Q: The target is methylated-DNA--protein-cysteine methyltransferase from Candidatus Dojkabacteria: MSTASDAVFRSLRLVPKGRVVTYGQLASASGIKSARAVGRILHNNPNIETNPCHRVVFADGSLSESFAFGGFEAQYELLRSEGVFFSKNKVDLKISGYHFREVDGSPLS

The starting nanobody, numbered sequentially, is: QVQLVESGGGLVQPGRSLRLSCAASGYTEDFVMMAWYRQAPGKQRELVASILRSGSTNYADSVKGRFTISRDNGKNTVYLQMNSLKPEDTAVYYCNVPLEGYWGQGTQVTVSS

Backbone model:
Amino acid sequence: MSTASDAVFRSLRLVPKGRVVTYGQLASASGIKSARAVGRILHNNPNIETNPCHRVVFADGSLSESFAFGGFEAQYELLRSEGVFFSKNKVDLKISGYHFREVDGSPLS
Amino acid sequence: QVQLVESGGGLVQPGRSLRLSCAASGYTEDFVMMAWYRQAPGKQRELVASILRSGSTNYADSVKGRFTISRDNGKNTVYLQMNSLKPEDTAVYYCNVPLEGYWGQGTQVTVSS
Repeated sequence: MSTASDAVFRSLRLVPKGRVVTYGQLASASGIKSARAVGRILHNNPNIETNPCHRVVFADGSLSESFAFGGFEAQYELLRSEGVFFSKNKVDLKISGYHFREVDGSPLS
Repeated sequence: QVQLVESGGGLVQPGRSLRLSCAASGYTEDFVMMAWYRQAPGKQRELVASILRSGSTNYADSVKGRFTISRDNGKNTVYLQMNSLKPEDTAVYYCNVPLEGYWGQGTQVTVSS
């Protein structure tokens, strides 16, 4: 697993149950310049249990049709079970979004 | 505490079939998703198949068309029908409830002539 992958998964593990981040937010938190590169890394996630890739959404709150563990429906059902709020099939980022700046006060306690 | 118990593994010849079962005890509500993973010696554990409470399924490319996952929601039991088995399917197969942290102990599947 690459250094970039390690950084992405380390940041991803900070996203709590019931909250989501965007690909752009995850890229920024991980020191990765490309949201597309983050998407490729997440697609190769070996274990959703340790790396909650279902908590990563597009900037408008939409879900991924290519989500590696079962596409849109799987991502939707996993997020719904965690209490994530949806409006018109998109995550409401004002309610359910997470902001990494709390982590920037490291170490994350 | 939830316990997952796999069964149905064994030694079979290439081209043959096996059916794996996994029963969950200690929890009576239907899980959102149940899954099968496998791990071959020296390899990373990999997702084989998953199934939602709705019945929708997902498969790794390497098993698509040969394996079928199914579940009995009333019994919290998940099955993996493995047809046209190949030597590369040799692995320990694990039952898993994603995001709940529940794993079975694994059942060995060996495909060899």

All structures and binding effects here are computed, not measured.

What does L52Y/L99K do to the nanobody?

A: Predicted affinity is far lower than for the starting design, our reference. L52 in CDR2 lies against the target's E73, A74 and E77, and L99 in CDR3 against its I48, H54 and L78. After the substitutions, no reliable binding mode emerges. Tyrosine's bulk or lysine's charge near hydrophobic residues could be responsible.

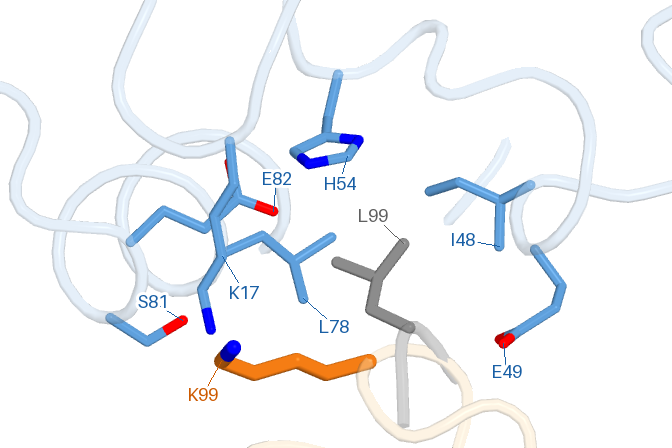
L99K overlaid on the earlier pose near target I48, H54 and L78, with the old side chain gray, the new one orange and target residues blue. Only one of the repeated predictions is pictured each time, with dashes for its possible hydrogen bonds; some don't hold up in repeat predictions, and the text doesn't count them.

Q: How does S56H/P98H fare?

A: It ranks lower. S56 in CDR2 hydrogen-bonds to target E73, while P98 in CDR3 only grazes target I48 and E49. The new complex is too uncertain to show which histidine fits poorly.

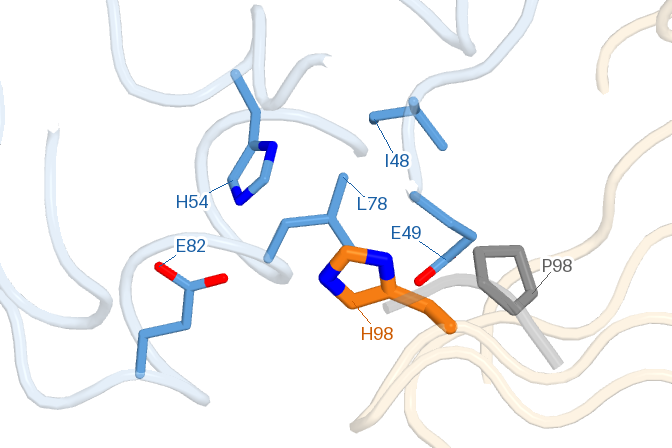
P98H near target I48, E49 and L78.

Q: And L52H/G101P?

A: The pair is predicted to be strongly deleterious, leaving no dependable pose. Histidine replaces the leucine on the target's helix, and proline lacks the backbone NH that G101 may use in its hydrogen bond to target E49. Either could matter.

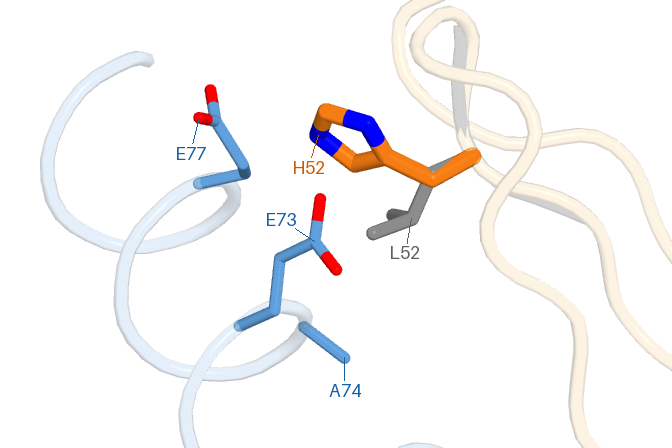
L52H overlaid on the earlier pose beside target E73, A74 and E77.

Q: What about L52D/S54N, both in CDR2?

A: This design ranks far lower, and its placement is unresolved. Aspartate would bring negative charge toward target E73 and E77, while asparagine alters a serine that hydrogen-bonds to E73. Repulsion is plausible, but the effects cannot be separated.

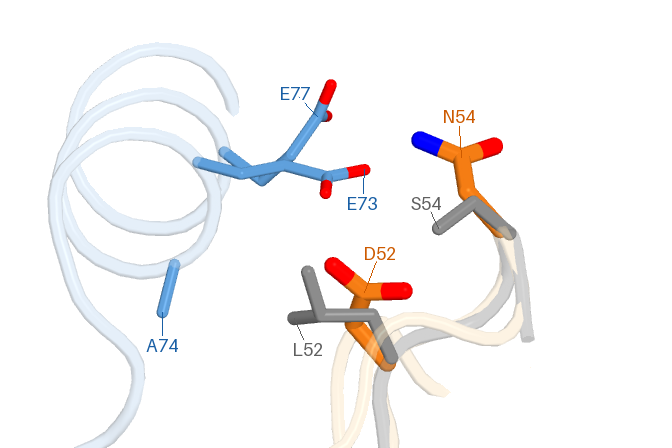
L52D/S54N overlaid on the earlier pose beside target E73, A74 and E77.

Q: What happens with M33L in CDR1?

A: Predicted affinity is higher, and this becomes the reference. Methionine touches target A74 and L78; leucine touches F69 and L78. Binder P98 also gains contact with F69, although L99 loses its backbone hydrogen bond to target E49. Better hydrophobic packing around F69 seems to outweigh that loss.

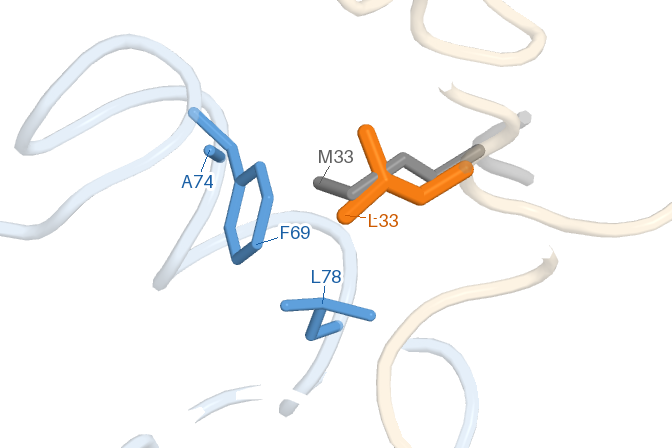
M33L among target F69, A74 and L78.

Q: From there, what does L33M/S56W do?

A: It ranks far lower, with no trustworthy pose. Methionine gives up leucine's fit, but it supports a defined interface in the starting design. That points to tryptophan, which replaces a small hydrogen-bonding partner of target E73 with a large ring system.

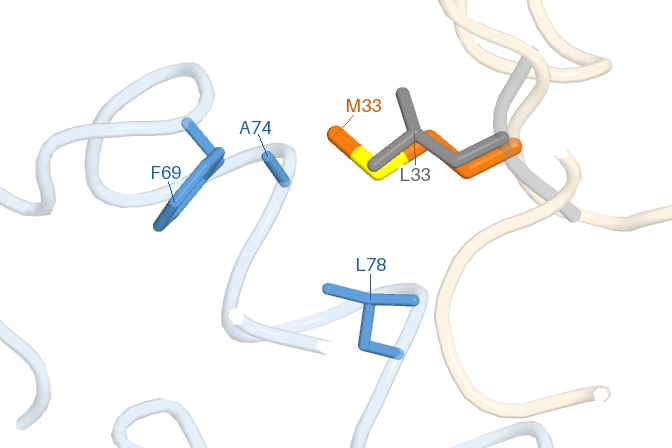
L33M beside target F69, A74 and L78.

Q: And P98K alone?

A: Predicted affinity is much lower. Proline rests against target F69, whereas the lysine design cannot be placed reliably. A long, charged side chain probably suits this hydrophobic spot poorly, even with target E49 nearby.

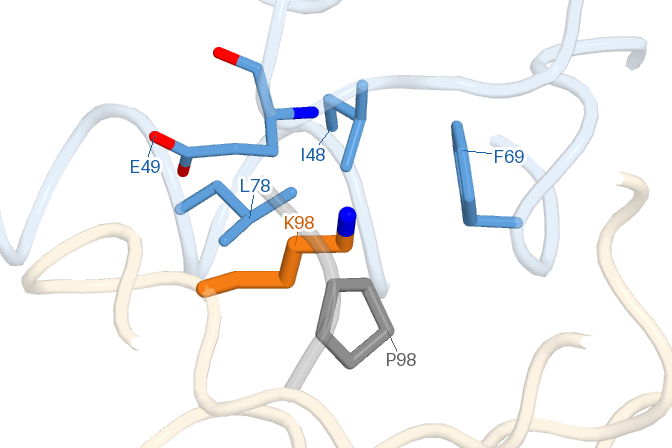
P98K near target I48, E49 and F69.

Q: How does L33F compare?

A: It is predicted to be strongly deleterious. Leucine's packing against target F69 and L78 gives way to an uncertain complex. Phenylalanine is also hydrophobic, so its size or shape is the likely problem.

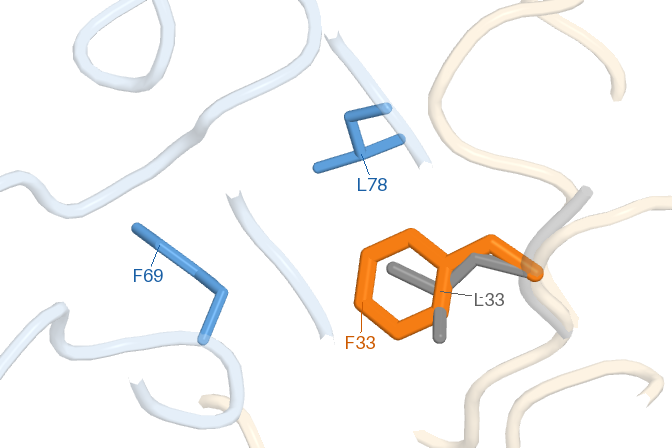
L33F beside target F69 and L78.

Q: What does P98V do?

A: It ranks higher and is carried into the reference. Valine keeps proline's contact with target F69, so the contacts alone do not explain the gain. Its compact, branched shape may fit better, or the loop may benefit from losing proline's constraint.

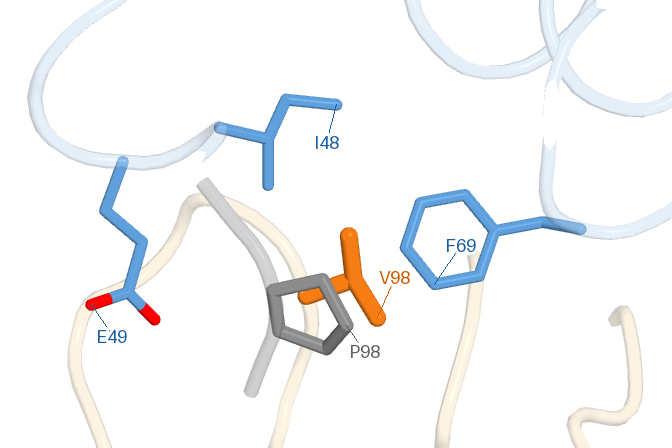
P98V near target I48, E49 and F69.

Q: And L99V/E100K in CDR3?

A: The pair is predicted to be beneficial, and both join the reference. V99 retains leucine's contacts with target I48, H54 and L78, and binder V98 now reaches I48 too. E100 has no steady contact, while K100 sits near target K17, a like charge that should be unfavorable. Closer loop packing may compensate, but neither substitution can be credited alone.

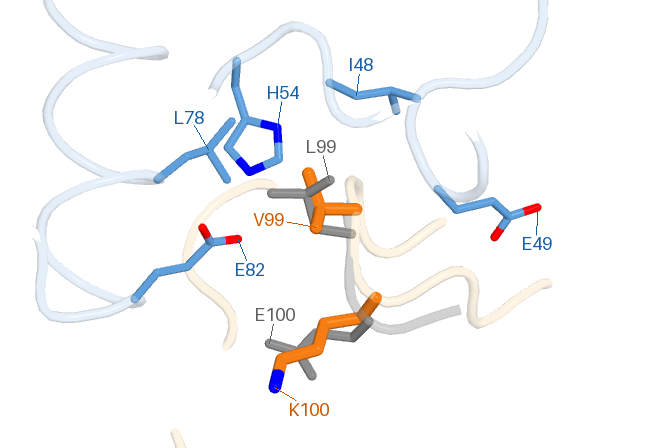
L99V/E100K near target I48, E49, H54, L78 and E82.

Q: What about L33A/N58H?

A: Predicted affinity is lower. Alanine loses target F69 and scarcely reaches L78, and binder L52 loses contact with target E77. In CDR2, H58 keeps asparagine's contacts with target F69 and G70. An underfilled space at position 33 is a reasonable explanation, though histidine may contribute.

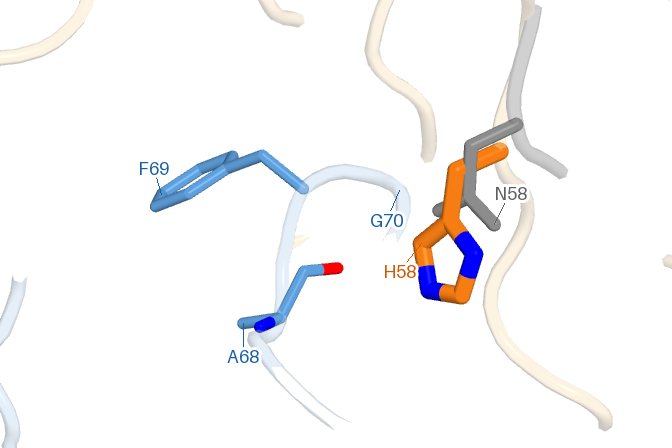
N58H beside target A68, F69 and G70.

Q: How does L33Y/N58L rank?

A: Far lower, without a credible binding mode. Both original residues touch target F69. Tyrosine may crowd the site, as phenylalanine seems to, but the effect of leucine at 58 remains unknown.

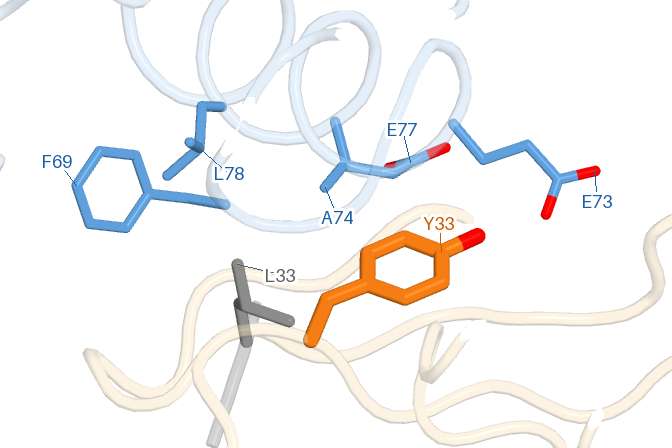
L33Y near target F69, A74 and L78.

Q: And L33R/S56G?

A: These substitutions are predicted to be highly deleterious, and the pose is uncertain. Arginine brings length and charge where leucine meets target F69 and L78, while glycine removes the hydroxyl that bonds to target E73. Both could cost binding.

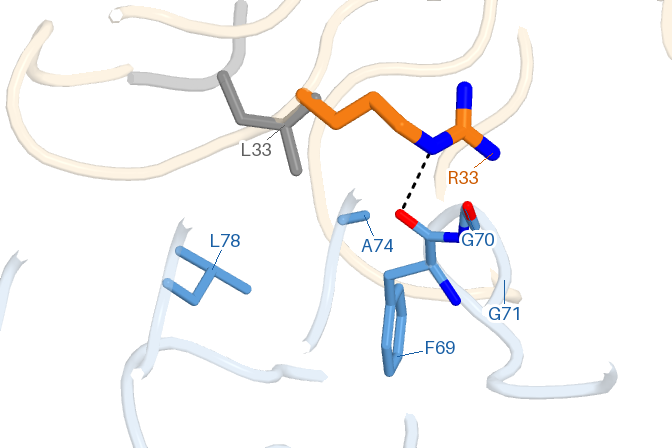
L33R near target F69, A74 and L78.

Q: What does L33I change?

A: It is predicted to be about neutral, so the reference keeps leucine. Isoleucine holds target F69 and L78 and adds A74, while binder L52 loses target E77. An aliphatic side chain of the same size appears to serve similarly.

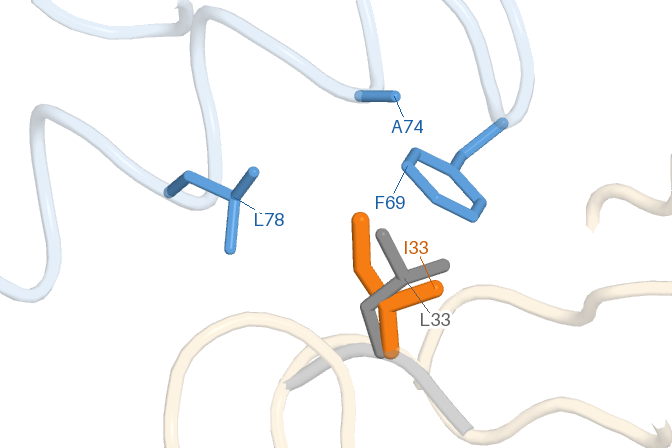
L33I among target F69, A74 and L78.

Q: What about V32N in CDR1?

A: It ranks much lower. Valine packs against target E77 and L78, whereas asparagine hydrogen-bonds to the backbone of E77. That bond apparently cannot repay the lost packing and the cost of taking a polar group out of water.

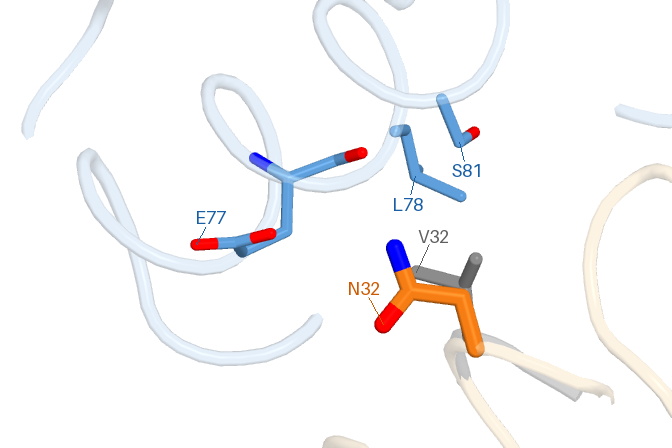
V32N beside target E77, L78 and S81.

Q: And G101V?

A: Predicted affinity is far lower. Glycine only brushes target E49 in the reference, and valine leaves the complex poorly defined. So slight a contact does not explain the result; CDR3 may need glycine's small size or backbone freedom.

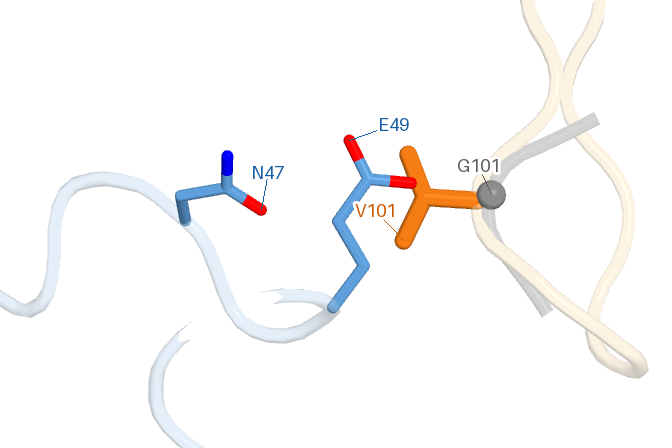
G101V overlaid on the earlier pose near target N47 and E49.

Q: Which design comes out best, and what does this target want?

A: The best carries M33L/P98V/L99V/E100K and ranks far above the start, with a confidently predicted interface: QVQLVESGGGLVQPGRSLRLSCAASGYTEDFVLMAWYRQAPGKQRELVASILRSGSTNYADSVKGRFTISRDNGKNTVYLQMNSLKPEDTAVYYCNVVVKGYWGQGTQVTVSS

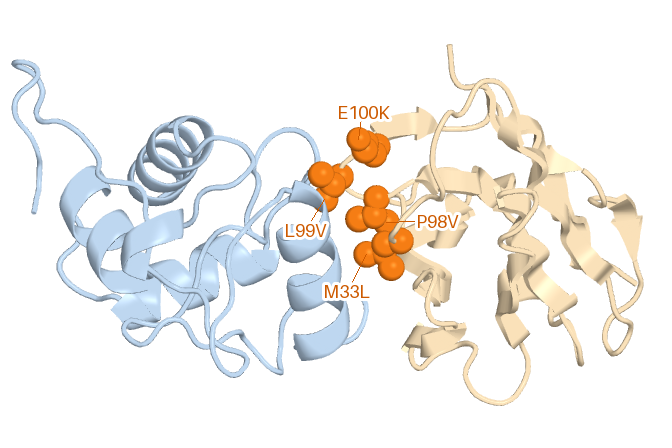
The final complex, with the target pale blue, the binder pale orange and side chains differing from the start as orange spheres.

The predictions favor modestly sized aliphatic side chains against the target's I48, F69 and L78: valine at binder positions 32, 98 and 99, and leucine or isoleucine at 33. Binder L47, S50 and N58 add packing around F69. On the target's helix, the favored arrangement keeps binder L52 against E73, A74 and E77, with S54 and S56 hydrogen-bonding to E73, although these three binder positions are only changed alongside others. Binder K100 is compatible with the best design, but its own value is unresolved.

The predictions argue against aromatic bulk at binder positions 33 and 56, lysine at 98, trading V32's packing for a polar contact, and replacing G101. Designs with alanine or arginine at 33, or lysine at 99, also rank lower, though each carries a second substitution.